# Shaping a nanobody against a retroviral aspartyl protease

The binder covers a mixed patch of loops, strands and a helical face on a retroviral aspartyl protease from Thermoproteota, whose sequence here may be a single domain. The binder is a nanobody of 119 residues.

Target sequence: MTLVRARVEIHGTKKQVTATALVGTGATLTLIDREVADEIGVKYTGRKIKLVVADGHELPSELAIVDKVVIEGEELPQAHIAVTEFPQKLRQRLETLQLCTWCIIGATTLETLELTPNPKTGKLEKTQALLL

Starting nanobody: EVQLVESGGGLVQPGGSLRLSCAASGRTSSIEVLGWFRQAPGQEREFVALIYLILDFTDYSDSAKGRFTISRDNAKNTVYLQMNSLKPEDTGVYFCAAAEGPFTPVKYWGQGTQVTVSS

Co-folded model of the target and the binder:
């Protein structure tokens, strides 16, 4: 299976940042590292989120809103994200893979933008719309 | 629907070695993390070692670091735990575990294999 990665822009209240980020990993919300979130400016909601990682421990996390997320040209204004502190081993591995060390794209962001990860190609694809 | 089947447990003297195996089957394409937890009687399951399949790195609990090695054989959908320098404190049931990513809890558990370290 190939890593799924995508270009992401995160627009904060102060700055925007752009990178190639890992997609998926079972995360419900898009995750942004606390240092970067504070640098670009996010609107913290005060709602704490429990992120339980595979080894069983919890990461302190908080729900926040960014001005806009752009993934492969698809825009989502006023997007909900989770601010957390990325573990050092994960950061080091992401850096080795030439992926950004501060953002992982989550399932709800992709679903809202009608994007589906394809592990065979390592890319995002537009989800076929359901007839309503 | 992932099934995990452990093998390789047994009785061993302190200082000895064992190699555990876990074969994964079913819809394994969604699994990004495999590894091992253990449980002594009356205790909660505790993390031992994980391998991140797509990210390709390993992580160990403090008690396992330096003594245990997790590895995989992608051709056989199998993960191994080589346990060296075993201590009586390592006694317990060892469970294979699978998660869909680093930021999700374990979703699938094996039946467990008993490891007993005793004179």
């Amino acid at each position: 299976m190939t890593l799924v990665r995508a270009r992401v822009e995160i627009h904060g209240t102060k700055k925007q940042v752009t990178a190639t980020a890992l997609v998926g990993t079972g995360a419900t919300l898009t995750l942004i590292d606390r240092e970067v979130a504070d640098e670009i400016g996010v609107k913290y909601t005060g709602r704490k989120i429990k992120l339980v990682v595979a080894d069983g421990h919890e990461l302190p996390s908080e729900l926040a809103i960014v001005d806009k997320v752009v993934i492969e040209g698809e825009e989502l204004p006023q997007a909900h994200i989770a601010v957390t502190e990325f573990p050092q081993k994960l950061r080091q591995r992401l850096e080795t893979l030439q992926l950004c060390t501060w953002c992982i794209i989550g399932a709800t962001t992709l679903e809202t933008l009608e994007l589906t990860p394809n592990p065979k190609t390592g890319k995002l694809e537009k989800t076929q719309a359901l007839l309503l | 629907e992932v099934q995990l089947v452990e093998s390789g447990g047994g009785l061993v003297q302190p200082g000895g070695s064992l190699r555990l195996s876990c074969a994964a089957s079913g819809r394994t394409s969604s699994i990004e993390v495999l590894g091992w937890f253990r449980q002594a009687p009356g205790q909660e399951r505790e993390f031992v070692a994980l391998i991140y399949l797509i990210l390709d790195f390993t992580d160990y609990s403090d008690s396992a670091k330096g003594r245990f090695t997790i590895s995989r054989d992608n051709a056989k959908n199998t993960v191994y735990l080589q346990m060296n320098s075993l201590k009586p404190e390592d006694t317990g049931v060892y469970f294979c575990a699978a998660a869909e990513g680093p930021f999700t809890p374990v979703k699938y558990w094996g039946q467990g294999t008993q490891v007993t370290v005793s004179s």

All structures, and all verdicts on whether binding rises, falls or holds, are computed rather than measured. Numbering runs sequentially along each chain and follows no antibody scheme. Each step alters the nanobody and is compared with the parent, the best design so far.

## Step 1

Pro102→Ala: keep or toss, for predicted binding?

Result: Keep; predicted binding improves, and this becomes the parent. In CDR3, Pro102 rests against the target's Thr25 and forms a backbone hydrogen bond with its Ala54. Alanine retains that bond, and both it and neighboring Phe103 now bond to the Thr25 backbone. Unlike proline, alanine has a backbone NH and no constraining ring, which probably helps the chains pair.

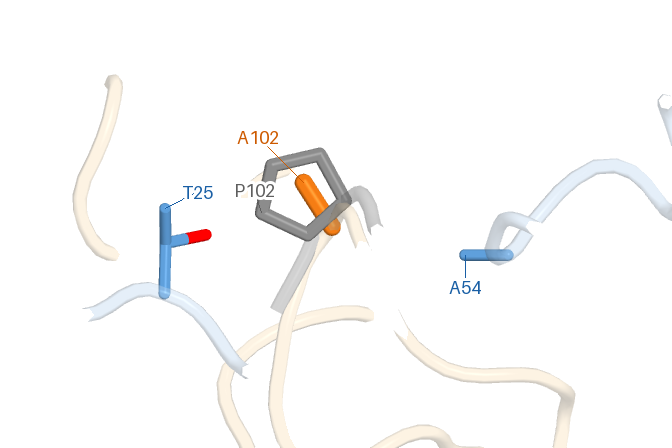
Pro102→Ala beside target Thr25 and Ala54, with the old side chain gray, the new one orange and target residues blue. The close-ups each come from a single predicted structure, whose polar contacts are dashed; the text goes by what most predictions agree on, which may be fewer bonds.

## Step 2

Is binding predicted to be gained or reduced with Val33→Leu + Leu55→Phe + Phe57→Leu?

Result: Greatly reduced. In the parent, CDR1's Val33 touches the target's Ala54, while CDR2's Leu55 and Phe57 engage its Arg93. All the replacements are hydrophobic, so shape may be at fault, but the variant cannot be placed reliably enough to tell.

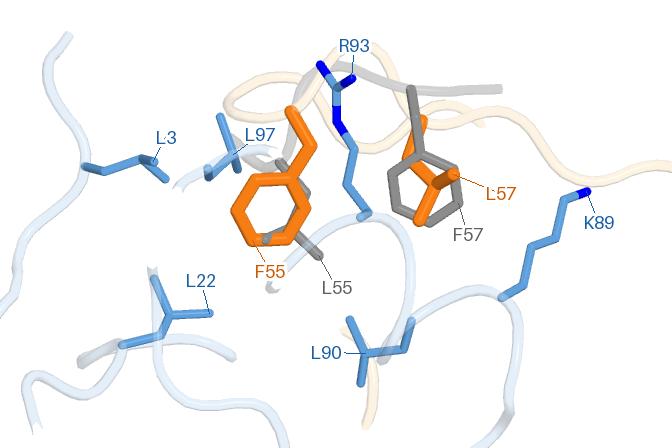
Leu55→Phe and Phe57→Leu with target Leu22, Arg93 and Leu97.

## Step 3

Does Asp59→Trp + Phe103→Arg + Pro105→Phe improve modelled complementarity with the target?

Result: No, predicted binding worsens sharply, and the docking is uncertain. The substitutions remove Asp59's salt bridge to the target's Lys89 and enlarge the residue lying on its Val52. They also put a charge where Phe103 nestles among the target's Leu31, Leu90 and Ile104. Any of these could be costly.

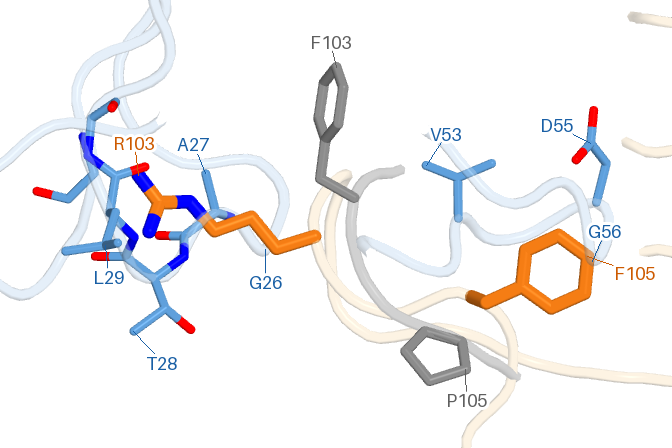
Phe103→Arg and Pro105→Phe laid onto the parent's pose, near target Ala27, Val53 and Asp55.

## Step 4

Would Tyr52→Phe + Gly101→Ser compromise predicted binding?

Result: Yes, severely. CDR2's Tyr52 only grazes the target's Asp55, and phenylalanine makes no lasting contact. Ser101 in CDR3 reaches the target's Gly26, but the backbone bonds from binder residues 102 and 103 to its Thr25 disappear. That lost pairing may contribute.

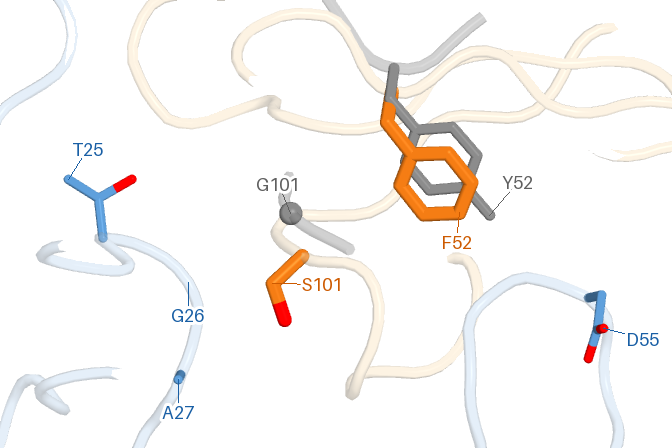
Gly101→Ser and Tyr52→Phe with target Thr25, Gly26 and Asp55.

## Step 5

Ile54→Trp: keep or toss, for predicted binding?

Result: Toss; predicted binding worsens. Ile54 in CDR2 lies against Met1 and Leu3 at the target's N-terminus, whereas tryptophan holds only Met1. The broad ring apparently fits this spot less well than a compact aliphatic chain.

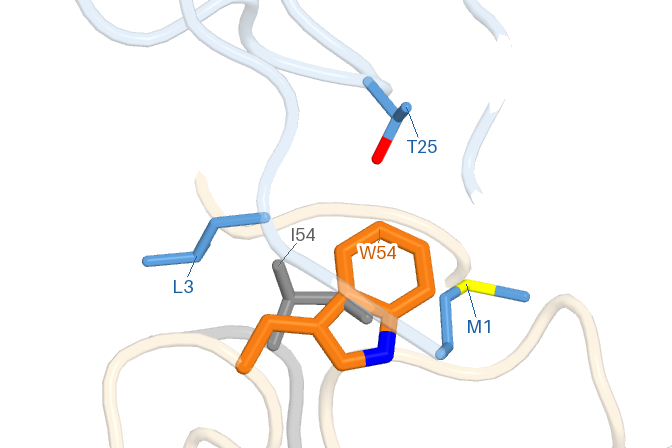
Ile54→Trp with target Met1, Leu3 and Thr25.

## Step 6

Is binding predicted to be gained or reduced with Glu32→Thr + Ala99→Leu + Phe103→Leu?

Result: Greatly reduced. Positions 32 and 99 have little target contact before or after. Leu103 loses the target's Thr25 and Ala27 and meets its Phe86 and Pro87. The whole nanobody shifts, pulling Val33 off the target's Ala54, and Phe37 and Leu50 off its Asp55. New contacts elsewhere seem not to compensate.

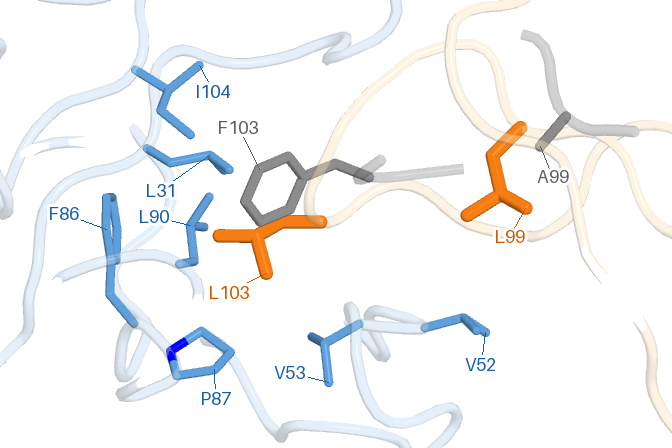
Phe103→Leu and Ala99→Leu with target Leu31, Phe86, Pro87 and Leu90.

## Step 7

Does Ile54→Leu + Gly101→Pro improve modelled complementarity?

Result: No, predicted binding is far weaker, and no trustworthy pose emerges. Leucine reshapes the side chain that meets the target's Met1 and Leu3. Proline stiffens CDR3 just ahead of its backbone bonds to the target and might distort them, though the two effects cannot be separated.

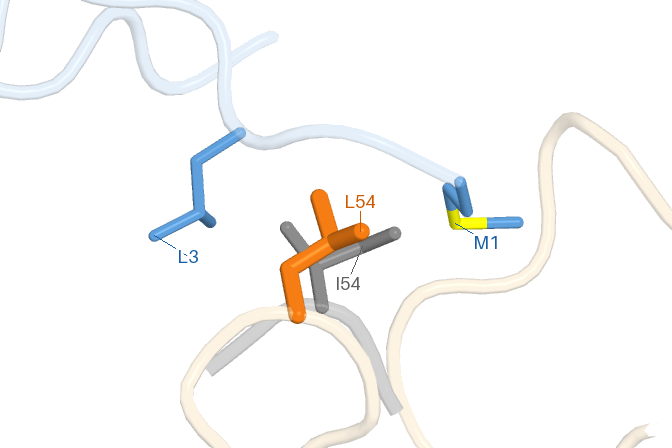
Ile54→Leu with target Met1 and Leu3.

## Step 8

Would Asp59→Thr + Gly101→Gln compromise predicted binding?

Result: Yes, severely. Threonine gives up the salt bridge to the target's Lys89. Glutamine lies along the target's Gly24, Thr25 and Gly26, but Ala102 and Phe103 lose their backbone bonds to the target. As in step 4, a side chain at 101 accompanies broken pairing, suggesting that this loop needs glycine's small size or flexibility.

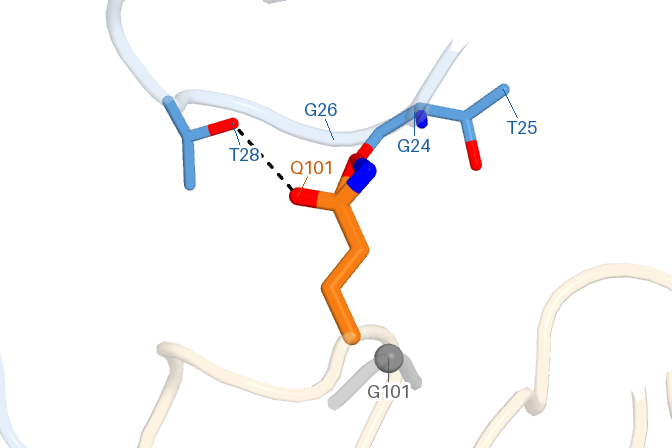
Gly101→Gln with target Gly24, Thr25 and Gly26.

## Step 9

Phe57→Trp + Phe103→Met: keep or toss, for predicted binding?

Result: Keep; predicted binding improves, giving a new parent. Trp57 retains the target's Arg93 and extends to its Lys89, to which binder Tyr60 gains a backbone hydrogen bond. A large aromatic face suits such long, positively charged side chains. Met103 preserves the bond to the target's Thr25 and most of the hydrophobic packing, but loses its Leu59 and Leu90. Neither substitution can be credited alone.

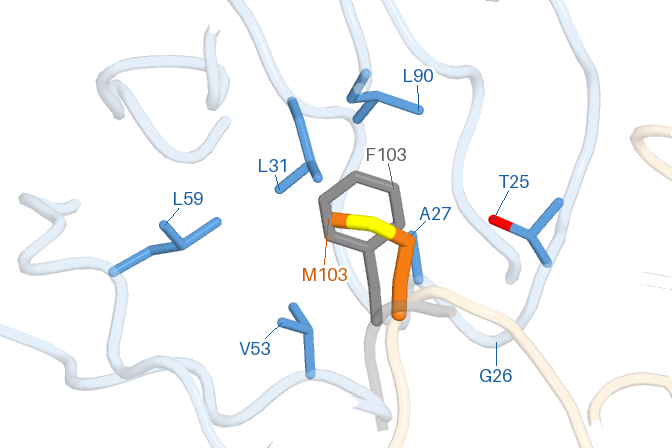
Phe103→Met with target Thr25, Ala27, Leu31 and Val53.

## Step 10

Is binding predicted to be gained or reduced with Leu55→Tyr?

Result: Reduced. Leu55 bonds through its backbone to the target's Arg93; tyrosine instead leans on its Leu3 and Leu97. Binder Thr58 and Asp59 pick up Arg93, while Trp57 slips off the target's Lys89. The ring seems to rearrange CDR2, although this mix of gains and losses does not clearly explain the decline.

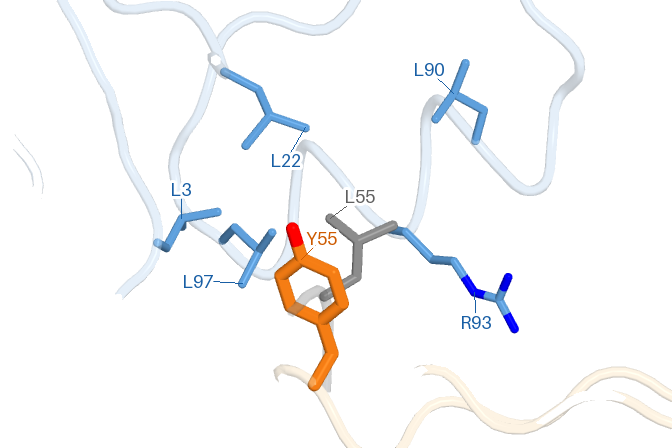
Leu55→Tyr with target Leu3, Arg93 and Leu97.

## Step 11

Does Glu32→Asp + Tyr52→Phe + Thr104→Asn improve modelled complementarity?

Result: No, predicted binding drops steeply, leaving the placement in doubt. In the parent, Glu32 and Tyr52 hardly reach the target, while Thr104 rests on its Gly26 and pairs with its Ala54 backbone. The substitutions look mild, and the contacts identify no culprit.

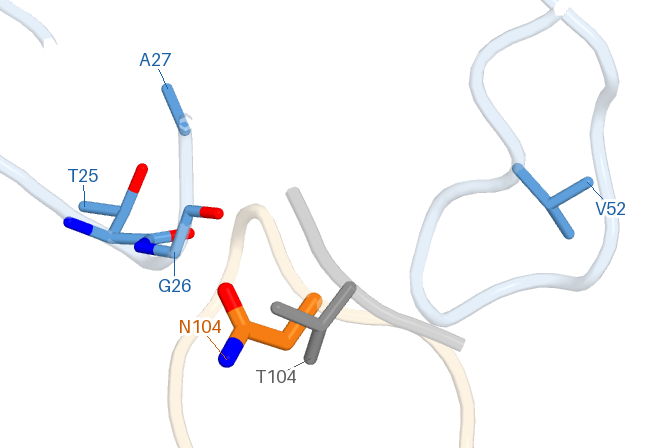
Thr104→Asn laid onto the parent's pose, near target Gly26 and Val52.

## Step 12

Would Leu55→Ile compromise predicted binding?

Result: Yes, severely, and the complex can no longer be modelled with confidence. Isoleucine matches leucine in size but branches closer to the backbone, which here bonds to the target's Arg93 in the parent. Together with the tyrosine result, this suggests a position sensitive to exact shape.

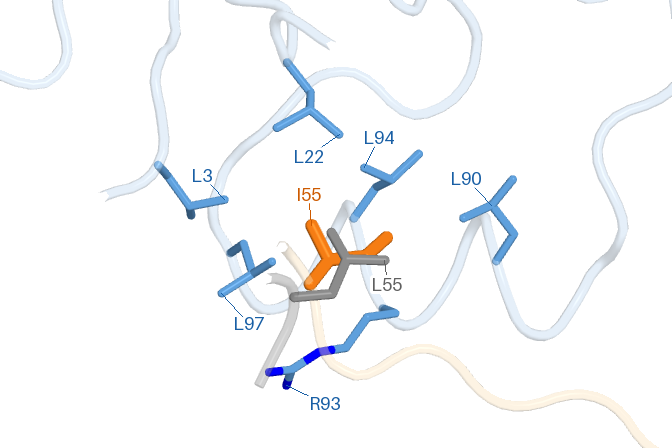
Leu55→Ile with target Leu22, Arg93 and Leu97.

## Step 13

Leu50→Val + Ile54→His + Leu55→Gly: keep or toss, for predicted binding?

Result: Toss; predicted binding is much worse, with no dependable pose. Valine shortens the side chain covering the target's Ala54 and Asp55, histidine brings polarity to its Leu3, and glycine loosens the backbone beside its Arg93. CDR2 plausibly loses both hydrophobic surface and shape.

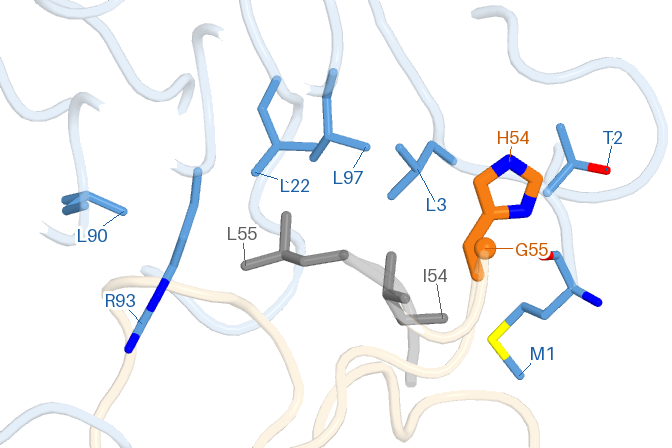
Ile54→His and Leu55→Gly with target Leu3, Leu22 and Arg93.

## Step 14

Is binding predicted to be gained or reduced with Leu50→Tyr + Ile54→Val + Gly101→Asp?

Result: Greatly reduced. Tyrosine could crowd the target's Ala54 and Asp55, valine offers less surface to its Leu3, and aspartate adds charge near its Thr25. The variant's position is too uncertain to choose among these explanations.

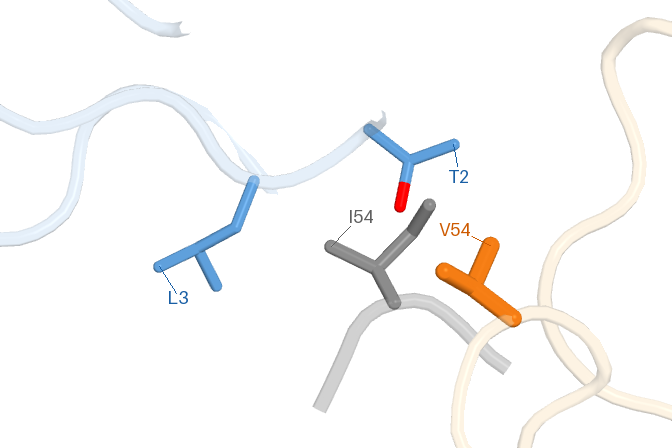
Ile54→Val laid onto the parent's pose, near target Thr2 and Leu3.

## Step 15

Does Asp56→Gly + Met103→Phe + Val106→Pro improve modelled complementarity?

Result: Yes, predicted binding improves, and this becomes the parent. Pro106 settles on the target's Ala54, which valine only brushed, and may steady CDR3. Phe103 regains the target's Leu90 but lacks methionine's contacts with its Leu31 and Val53.

Binder Gly56 drops aspartate's backbone bond to the target's Arg93, and Thr58 forms one instead. Leu55 now meets the target's Leu22, and Trp57 trades its Lys89 for its Leu97. Glycine's flexibility may permit this resettling, but the gain belongs to the combination.

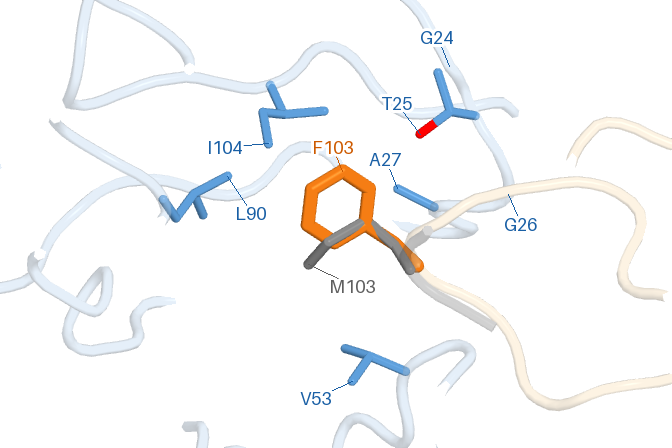
Met103→Phe with target Thr25, Ala27, Leu90 and Ile104.

## Step 16

Would Leu50→Pro + Asp59→Asn + Ala102→Asp compromise predicted binding?

Result: Yes, severely, and no credible docking remains. Proline may disturb the strand facing the target's Ala54 and Asp55. Asparagine cannot sustain Asp59's salt bridges to the target's Lys89 and Arg93, and Asp102 brings charge into the close backbone pairing. Their separate costs are unknown.

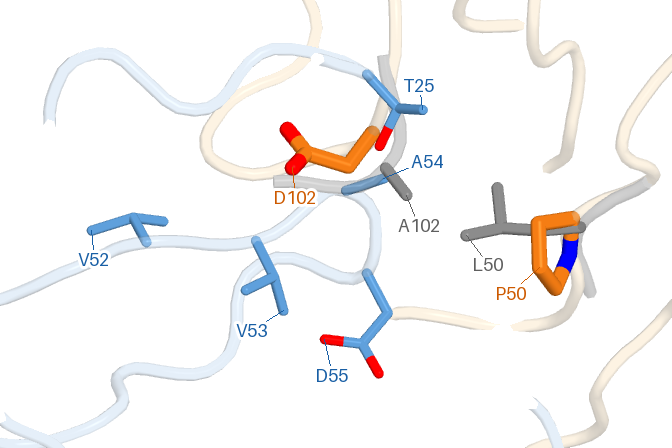
Ala102→Asp and Leu50→Pro laid onto the parent's pose, near target Thr25, Ala54 and Asp55.

## Step 17

Tyr52→Phe: keep or toss, for predicted binding?

Result: Toss; predicted binding falls steeply. Tyr52 merely skims the target's Ala54, phenylalanine has no stable contact, and the binder even gains contacts elsewhere, so the interface does not explain the loss. The hydroxyl may support the nanobody's own loops. Its removal could also have contributed in steps 4 and 11.

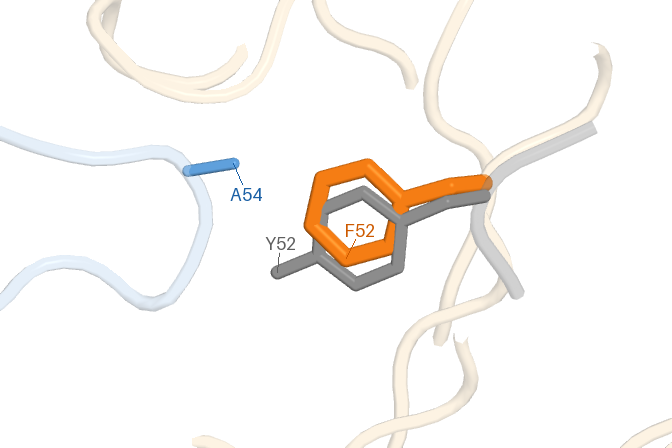
Tyr52→Phe with target Ala54.

## Step 18

Is binding predicted to be gained or reduced with Val33→Met + Thr104→His?

Result: Reduced. Met33 still touches the target's Ala54, and His104 keeps threonine's contacts with its Gly26 and Ala54. Farther away, Leu55 exchanges the target's Leu22 for its Leu3 and Leu97, and Trp57 leaves its Leu90. The bulkier residues may nudge the binder into a poorer fit.

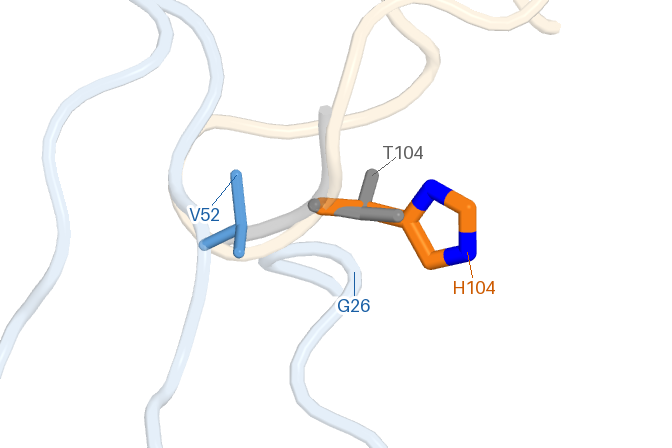
Thr104→His with target Gly26 and Val52.

## What this target wants

The best design comes from step 15 and carries Asp56→Gly + Phe57→Trp + Pro102→Ala + Val106→Pro, with Phe103 restored. It is predicted to bind far better than the start, through a confidently modelled interface.

Final nanobody: EVQLVESGGGLVQPGGSLRLSCAASGRTSSIEVLGWFRQAPGQEREFVALIYLILGWTDYSDSAKGRFTISRDNAKNTVYLQMNSLKPEDTGVYFCAAAEGAFTPPKYWGQGTQVTVSS

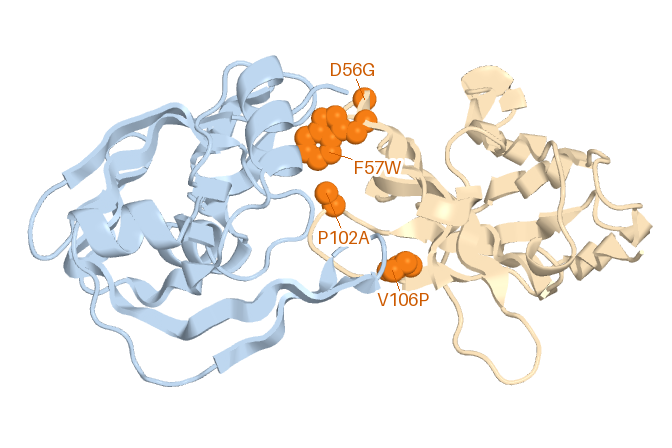
The final complex, target pale blue and binder pale orange, with side chains that differ from the start as orange spheres.

The predictions favor a CDR3 whose residues 102 to 104 pair with the backbone of the target's Thr25 and Ala54. That means alanine at 102 and a large hydrophobic side chain, phenylalanine or methionine, at 103. Prolines at 105 and 106 cover the target's Val52 and Ala54, while Val33, Phe37, Phe47 and Leu50 surround its Ala54 and Asp55.

In CDR2, they favor aliphatic Ile54 at the target's N-terminus and Leu55 on its Leu22, followed by flexible Gly56, aromatic Trp57 against its helix, and acidic Asp59 facing its Lys89 and Arg93.

The clearest things to avoid are tryptophan at binder position 54, tyrosine or isoleucine at 55, and loss of the Tyr52 hydroxyl. Replacing Gly101, Leu50 or Asp59 also goes with much weaker predicted binding, though each is tested only alongside other substitutions.